# Shaping a minibinder for a DUF262 protein

A phenylalanine on a β-strand is the landmark of this site on a bacterial DUF262 domain-containing protein. The binder has 63 residues, with strands and a helix facing the target. Structures and effects here are all computed by modelling the complex, and none is measured.

Target sequence: MTTLSEHQDLILEEIAKARQEIKTDGYDMSVGEIISLYNTDEIKLDPEFQRLFRWKDHQKTKLIESILIGIPIPEIFVAQKDDGTWHVVDGVQRLSTIIQLVGSLKDYPELTLTSCKYIPHLEGKKWVDLPLKIQREFRKIKIKN

Starting binder: QSKKKKKVEYTPFVFSGNMLIGIIYLYEDGDDEIIYTHPDPKYQAKVERKYKKARRWRKRVRQ

Predicted starting complex, target first:
């Protein structure tokens, strides 16, 4: 009789074998999925993130404005660890800005938008001040890996 | 090839759009491996740029 652990190992082996024979498409994740994975510690920012998160509010706002007007979010680059967690190799500033905007970034206040160039009425606004339609659309935007 | 007990520390996948163009194995011992999954030199050059970035990142996170 095969134990549960032995069944799980066989499942892993069968999946790995099948993956070798299949050409895969890349995986796109929504902003909402990224935030969820961050909140559950399944995506990890650089361990020295606090020393490296050096964007000023106007730089963060420039990114947020670009996203809102339809410019695609530049791709991120992650490395998978053995336990299946993702570690962010490139894109820490972009991801942390997005997470900060919605108020989920640990040890940081929510982002206040400033020096707005393209959408002047965003000046001084926070996530909760944005139209609900925009909040919903923002969470659906895809981030490529 | 000799017998080895290499342990993979991280496995970055490199894409162009939704097309897999390379796999990087970052080993604990630093003797890393790149698998190119697309023959076009422009994509292989992108994989090499990503590897250099991953190597610098690993050096930083090990400190």
């Amino acid at each position: 009789m095969t134990t549960l652990s032995e069944h799980q190992d066989l499942i892993l082996e069968e999946i790995a074998k099948a993956r070798q024979e299949i050409k895969t498409d890349g995986y796109d994740m929504s902003v909402g999925e990224i935030i969820s994975l961050y909140n559950t510690d399944e995506i990890k920012l650089d361990p020295e993130f606090q020393r490296l998160f050096r964007w000023k509010d106007h730089q963060k706002t420039k990114l947020i404005e670009s996203i809102l007007i339809g410019i695609p979010i530049p791709e991120i680059f992650v490395a998978q660890k053995d336990d299946g967690t993702w570690h962010v190799v490139d894109g820490v500033q972009r991801l942390s800005t997005i997470i900060q905007l919605v108020g989920s970034l640990k040890d940081y206040p929510e982002l206040t938008l400033t020096s707005c160039k393209y959408i002047p009425h965003l000046e001084g606004k926070k996530w909760v001040d944005l139209p609900l339609k925009i909040q919903r659309e923002f969470r659906k935007i895809k981030i490529k890996n | 090839q000799s017998k080895k007990k290499k342990k993979v520390e991280y496995t970055p996948f490199v894409f162009s759009g939704n097309m897999l163009i390379g796999i990087i194995y970052l080993y604990e011992d630093g003797d890393d491996e790149i698998i190119y999954t697309h023959p076009d030199p422009k994509y292989q050059a992108k994989v090499e740029r990503k590897y250099k970035k991953a190597r610098r990142w690993r050096k930083r996170v090990r400190q």

That phenylalanine is target F77. Each step makes one or more mutations in the binder and compares the variant with the parent, the best design so far.

## Step 1

Q: Binder E9, on the first strand, grazes target Q80, K81 and D82, while helix residue A54 rests on target F77. What follows from E9→R with A54→R?

A: Computed binding drops sharply, and the parent stays. The variant cannot be placed with confidence. Arginine may be too long and polar for the spot beside F77, but the charge reversal at position 9 could also be responsible.

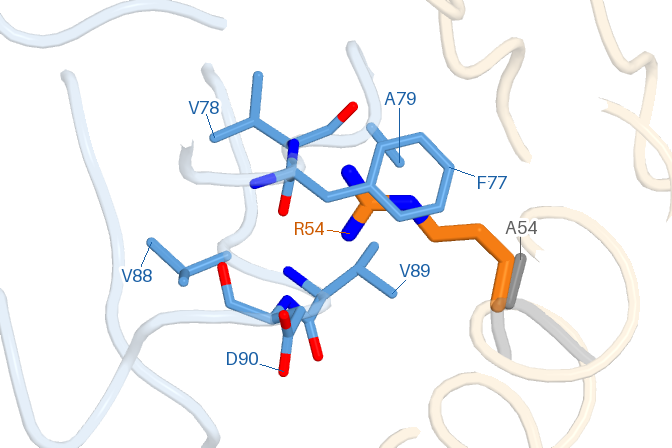
A54→R, overlaid on the parent's pose near target F77, A79 and V89, with the old side chain gray, the new one orange and target residues blue. Here and below, any dashes link polar atoms that lie close in one sampled model; the text counts only contacts that most of the models share.

## Step 2

Q: On the first strand, binder Y10 lies against target A79, K81 and H87, and F15 against target G26. How do Y10→F and F15→L fare?

A: The pair ranks far worse and is dropped. No reliable pose emerges. One mutation removes a hydroxyl and the other an aromatic ring, and either loss might matter.

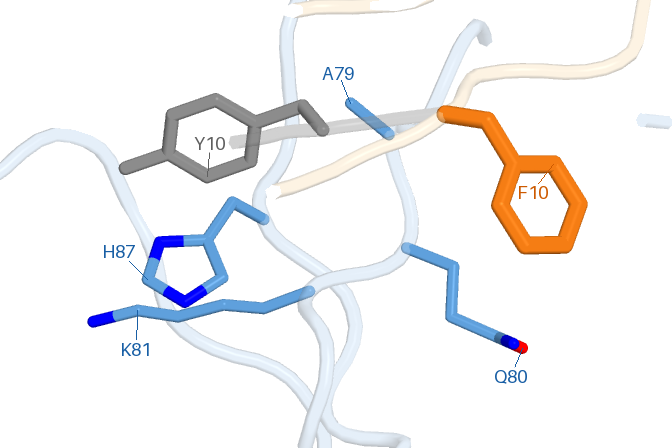
Y10→F, overlaid on the parent's pose beside target A79, Q80, K81 and H87.

## Step 3

Q: Binder N18, in a loop, makes a backbone hydrogen bond with target G26. What does N18→R do?

A: It is predicted to be beneficial, and the variant becomes the parent. R18 keeps the backbone bond and adds a salt bridge to target D25, so matching that negative charge probably explains the gain. Binder F15 also reaches D25, and E9 gains a backbone bond to target D82.

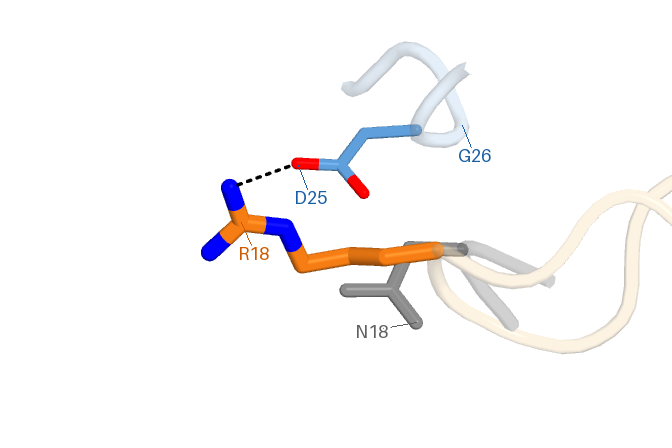
N18→R beside target D25 and G26.

## Step 4

Q: Binder P12, in the first strand, touches target F77 and A79. Helix residue K50 touches F77 and forms a salt bridge with target E75. How do P12→A and K50→Y compare?

A: The variant scores above the parent and replaces it. A12 keeps both contacts, Y50 hydrogen-bonds to E75 while lying against F77, and binder R18 settles against target D25. Alanine may suit a strand better than proline, and tyrosine offers a ring to F77, though their contributions cannot be separated.

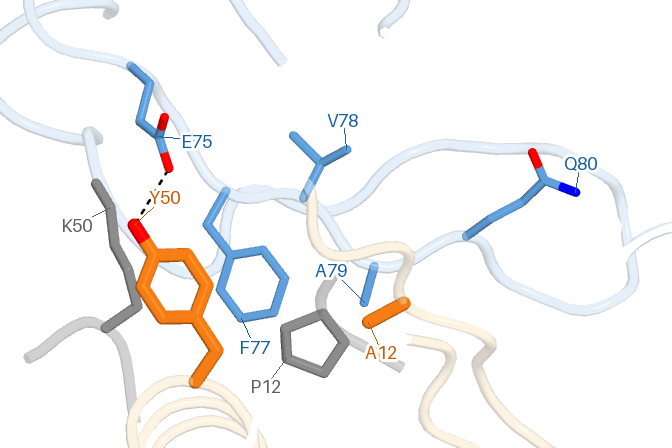
P12→A and K50→Y with target E75, F77 and A79.

## Step 5

Q: Binder A12 and A54 both touch target F77, and A12 also meets target A79. What happens with A12→M and A54→L?

A: Computed binding goes down, so both alanines stay. The new side chains contact target V89 instead, while binder V14 loses F77 and W57 loses A79. Their combined bulk seems to disturb the fit around F77.

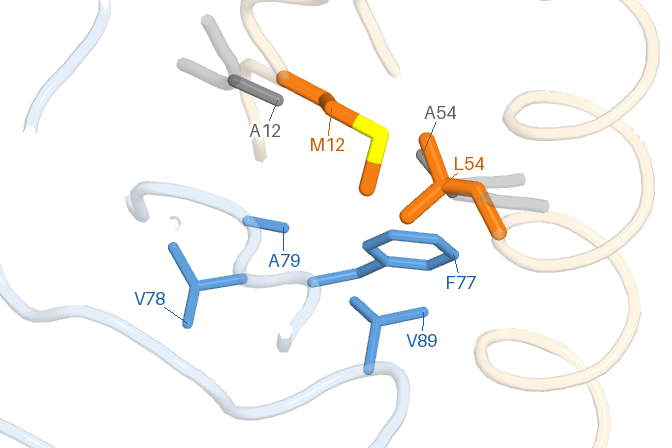
A12→M and A54→L among target F77, A79 and V89.

## Step 6

Q: Binder Q1, at the terminus, has no lasting target contact, whereas Y50 engages target E75 and F77. What is the effect of Q1→Y with Y50→M?

A: The pair is predicted to be neutral, and the parent is kept. Y1 finds no partner, and M50 touches F77 without bonding to E75. The pose shifts and binder A54 leaves F77. The tyrosine's hydrogen bond therefore appears dispensable.

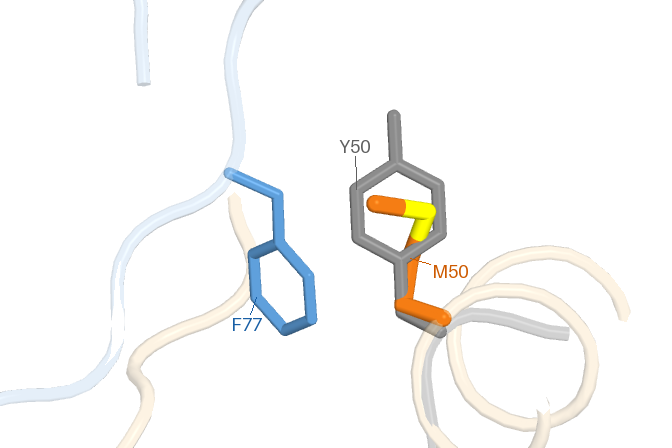
Y50→M beside target F77, with the old binder overlaid on the new pose.

## Step 7

Q: Binder loop residue E28 has no regular partner, and terminal Q63 only brushes target E48. Where do E28→R and Q63→A rank?

A: They rank about level with the parent and are not kept. R28 comes just within reach of target D82, and A63 holds no contact. Such marginal changes probably count for little.

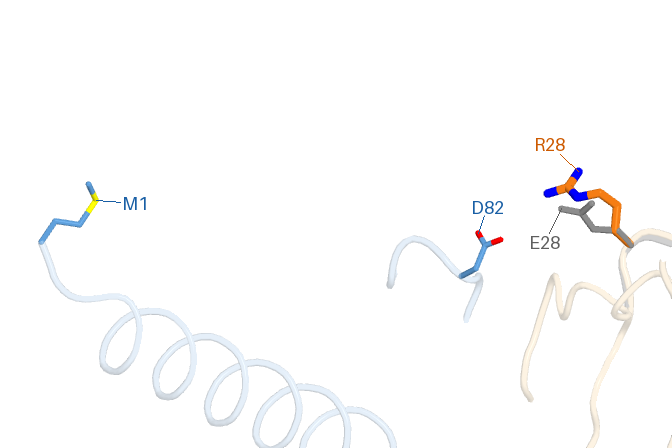
E28→R near target M1 and D82.

## Step 8

Q: Binder L20, on the second strand, grazes target R19, and V61, late in the helix, rests on target P47. What comes of L20→W with V61→Y?

A: The variant scores far below the parent and is discarded. W20 just reaches target T24, and Y61 trades P47 for contact and a hydrogen bond with target D46. Binder Y50 leans on target E75, but V14 loses target F77. One or both large rings may be pushing the binder out of its fit.

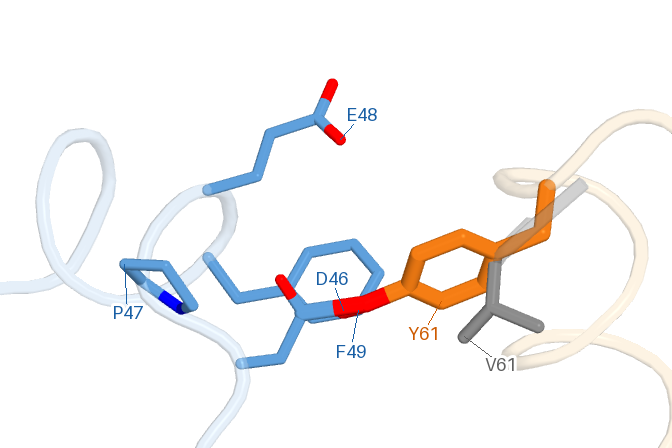
V61→Y beside target D46, P47, E48 and F49.

## Step 9

Q: In this parent, binder R18 lies against target D25 and shares a backbone bond with it. I23, on the second strand, touches target Q20. How do R18→L and I23→E fare?

A: They are predicted to be strongly deleterious, and the parent stands. The pose becomes uncertain. Leucine cannot pair with the charge of D25, and glutamate puts a charge where a hydrophobic side chain was, so either could contribute.

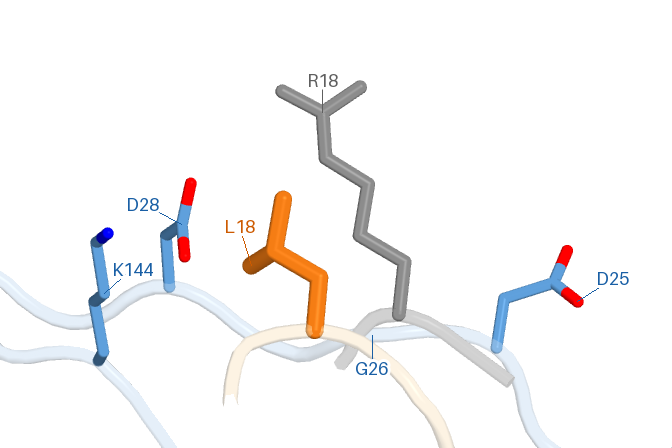
R18→L near target D25, G26, D28 and K144.

## Step 10

Q: Binder K46, in the helix, forms a salt bridge with target E75. What does K46→M do?

A: Computed binding falls, and lysine stays. M46 makes no lasting contact, and binder A54 loses target F77. Methionine is similar in length but uncharged, which suggests that the charge pair helps seat the helix.

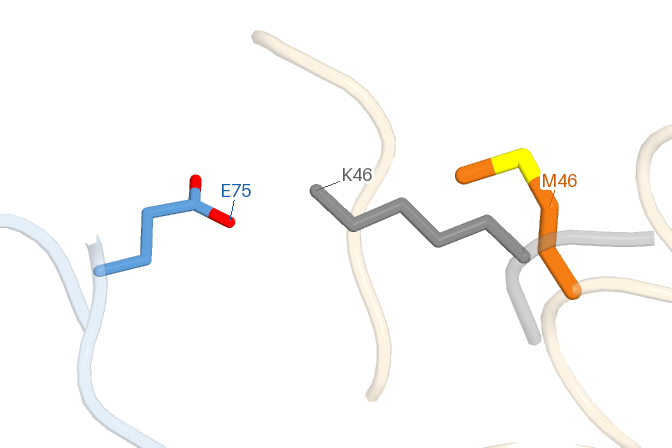
K46→M beside target E75.

## Step 11

Q: Binder Y10 spreads across target A79, Q80, K81 and H87. What follows from Y10→V?

A: The variant ranks far worse and is set aside. Its placement on the target is unreliable. Valine favors strands, but is probably too short to cover the surface that tyrosine spans.

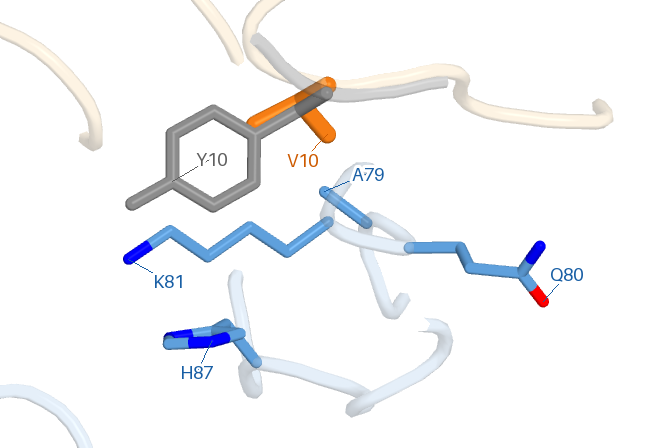
Y10→V, overlaid on the parent's pose beside target A79, Q80, K81 and H87.

## Step 12

Q: Binder E28 has no regular partner, and V61 sits on target P47. What is the effect of E28→K with V61→I?

A: Computed binding goes up, and this variant is the new parent. K28 forms a salt bridge with target D82, while I61 keeps P47 with a slightly larger hydrophobic side chain. Either may help. The arginine in step 7 only grazed D82 and brought no gain, so positive charge alone seems insufficient.

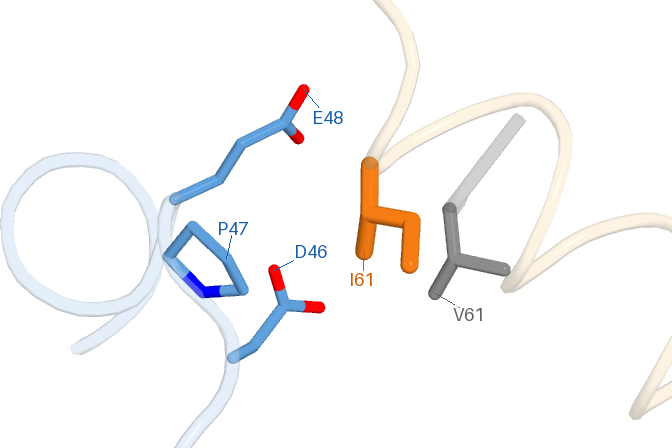
V61→I beside target D46, P47 and E48.

## Step 13

Q: Binder Y10 still covers target A79, Q80, K81 and H87. How does Y10→D compare?

A: It scores far below the parent, which is retained. No trustworthy pose is found. Aspartate could in principle pair with K81, but that prospect apparently cannot replace the ring's broad contact.

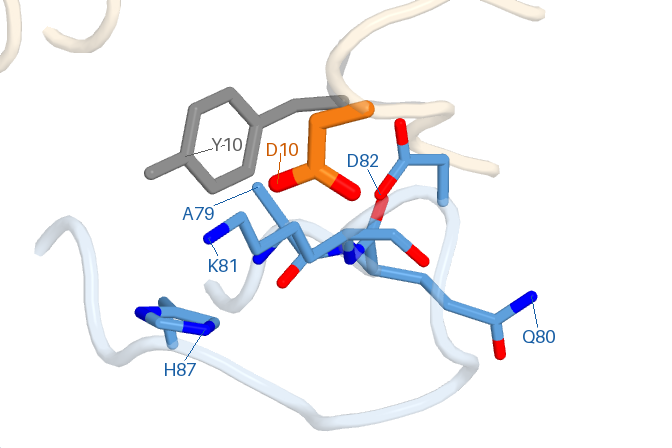
Y10→D, overlaid on the parent's pose near target A79, K81, D82 and H87.

## Step 14

Q: Binder R18 pairs with target D25 and bonds to the backbone of target G26. Helix residue W57 lies against target A79, H87 and V89 and hydrogen-bonds to the backbone of V88. What happens with R18→H and W57→K?

A: The pair is predicted to be highly deleterious and is dropped. H18 touches target D25, G26 and Y27 and bonds to the G26 backbone, but loses the salt bridge. K57 bonds to the V89 backbone and pairs with target D90, leaving A79 and H87.

Elsewhere, binder Y10 and L26 meet target F49, binder V14 and K53 lose target F77, and binder E9 gives up target D82 and nears the like charge of E48. The new contacts probably cannot offset so broad a rearrangement.

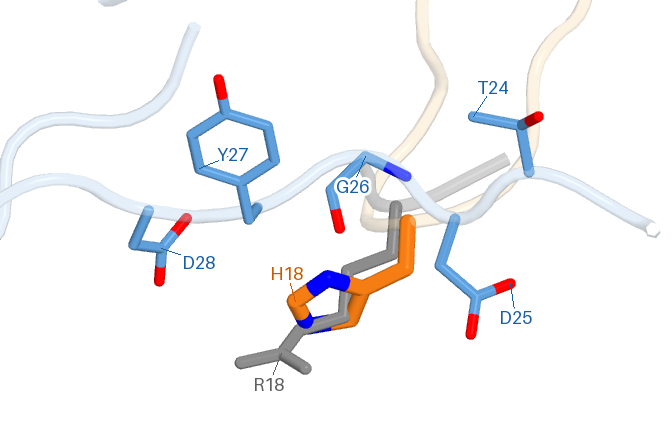
R18→H beside target D25, G26 and Y27.

## Step 15

Q: Binder A12 touches target F77 and A79, and Y36, on the third strand, brushes target Q20. Where do A12→G and Y36→E rank?

A: They rank far worse, leaving the parent in place. G12 only skims target F77 and V78, E36 has no lasting contact, and binder K53 and A54 both lose F77. Removing the methyl group may loosen this cluster, although Y36→E could share the responsibility.

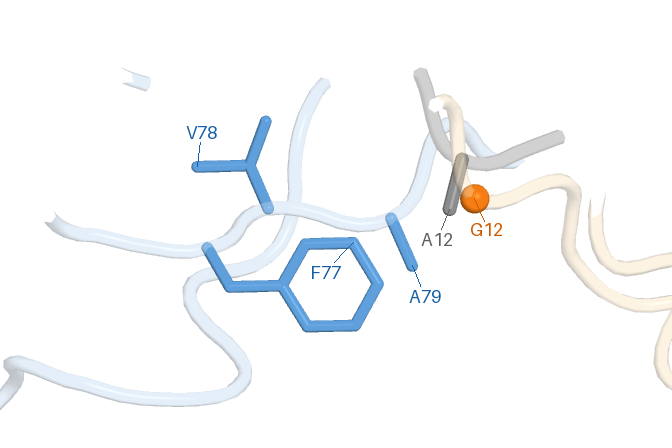
A12→G beside target F77, V78 and A79.

## Step 16

Q: Binder L20 grazes target R19, and loop residue D40 has no regular partner. What do L20→M and D40→E do?

A: Computed binding hardly moves, and neither is carried forward. M20 rests on target T24, E40 stays free, and binder R18 no longer lies against target D25. The small gain and loss may cancel.

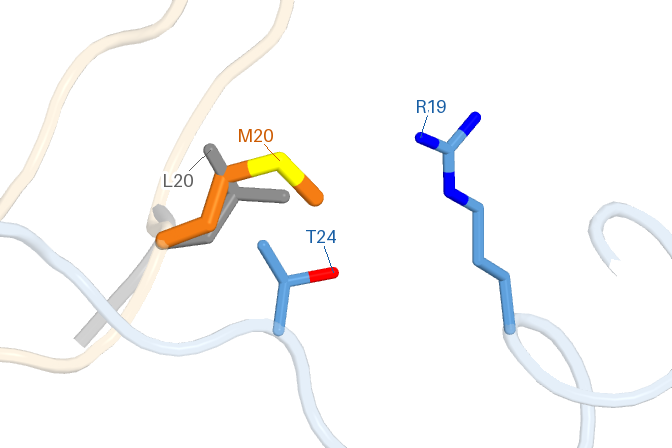
L20→M between target R19 and T24.

## Step 17

Q: Binder Y10 contacts target A79, Q80, K81 and H87, while Y25, on the second strand, has no lasting target contact. What comes of Y10→I with Y25→N?

A: Computed binding goes down steeply, so the parent remains. The pose is again uncertain. This fits a preference for tyrosine at position 10, though Y25→N might also unsettle the binder's own sheet.

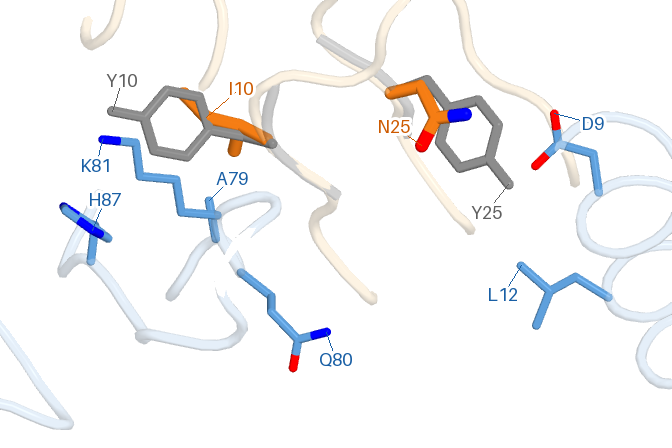
Y10→I and Y25→N, overlaid on the parent's pose, with target D9, L12, A79, K81 and H87.

## Step 18

Q: Binder I35, on the third strand, has no regular target partner, and A54 touches target F77. How do I35→Q and A54→M fare?

A: They are predicted to be neutral and are not adopted. Q35 makes no lasting contact, and M54 keeps F77 while binder K53 loses it. Position 54 can apparently accept a longer, flexible side chain, so its size alone does not explain steps 1 and 5.

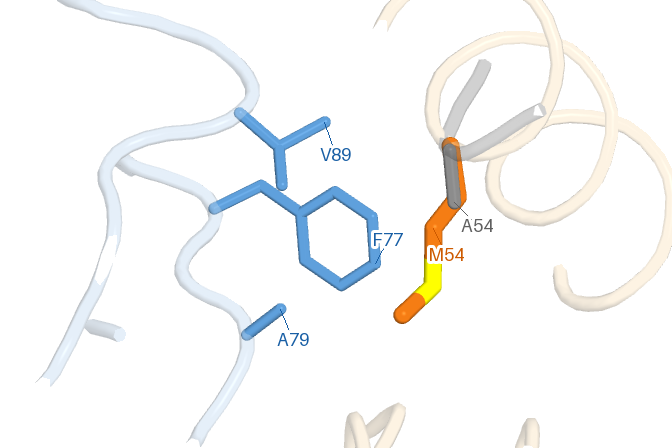
A54→M among target F77, A79 and V89.

## Step 19

Q: Binder F15 now lies against target G26 and Y27, and I34, on the third strand, has no lasting target contact. What is the effect of F15→W with I34→L?

A: The variant ranks better and becomes the parent. W15 keeps G26 and touches target N145 in place of Y27, L34 stays off the interface, and binder E9 gains a salt bridge with target K81. The larger ring plausibly covers the surface around the glycine better, but its effect is not isolated.

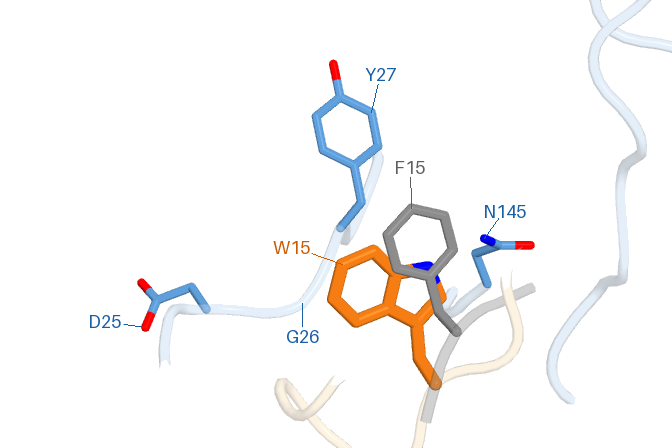
F15→W near target G26, Y27 and N145.

## What this target wants

The best design is that of step 19, carrying P12→A, F15→W, N18→R, E28→K, I34→L, K50→Y and V61→I. It ranks far above the start, and its predicted interface is confident.

Final binder: QSKKKKKVEYTAFVWSGRMLIGIIYLYKDGDDELIYTHPDPKYQAKVERYYKKARRWRKRIRQ

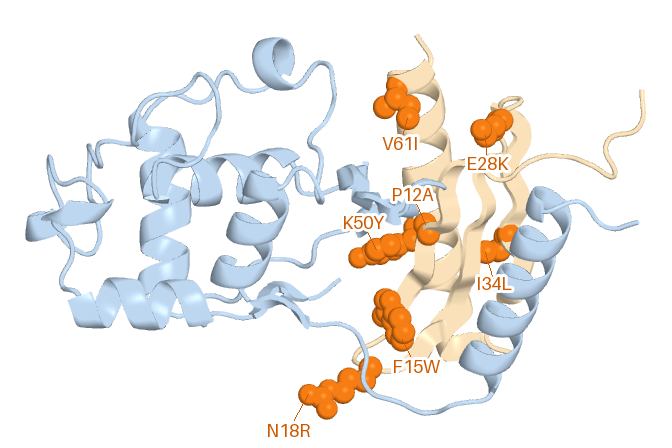
The final complex, with the target pale blue, the binder pale orange and side chains that differ from the start as orange spheres.

The predictions favor a binder strand running along the target's strand, with backbone bonds from binder T11 to target Q80 and from E9 to target D82. They favor tyrosine at binder position 10, over target A79, Q80, K81 and H87, since every variant replacing it ranks far worse. Binder W57 covers the same patch from the helix, though its only replacement comes with another mutation.

Around target F77, the favored arrangement is a close cluster of binder A12, V14, Y50, K53 and A54, with methionine apparently tolerated at 50 or 54. Farther out, the better designs put a large aromatic at binder position 15 by target G26, and a branched aliphatic at 61 on target P47.

The target's acidic residues call for positive partners. The evidence is clearest for binder R18 with target D25 and binder K46 with target E75, while binder K28, K53 and R60 pair with target D82, D90 and D46 respectively.

The predictions argue against replacing Y10 or removing the charge at 46. With less certainty, because the mutations come in pairs, they also disfavor losing R18 or W57, glycine at 12, enlarging 12 and 54 together, and placing large rings at both 20 and 61.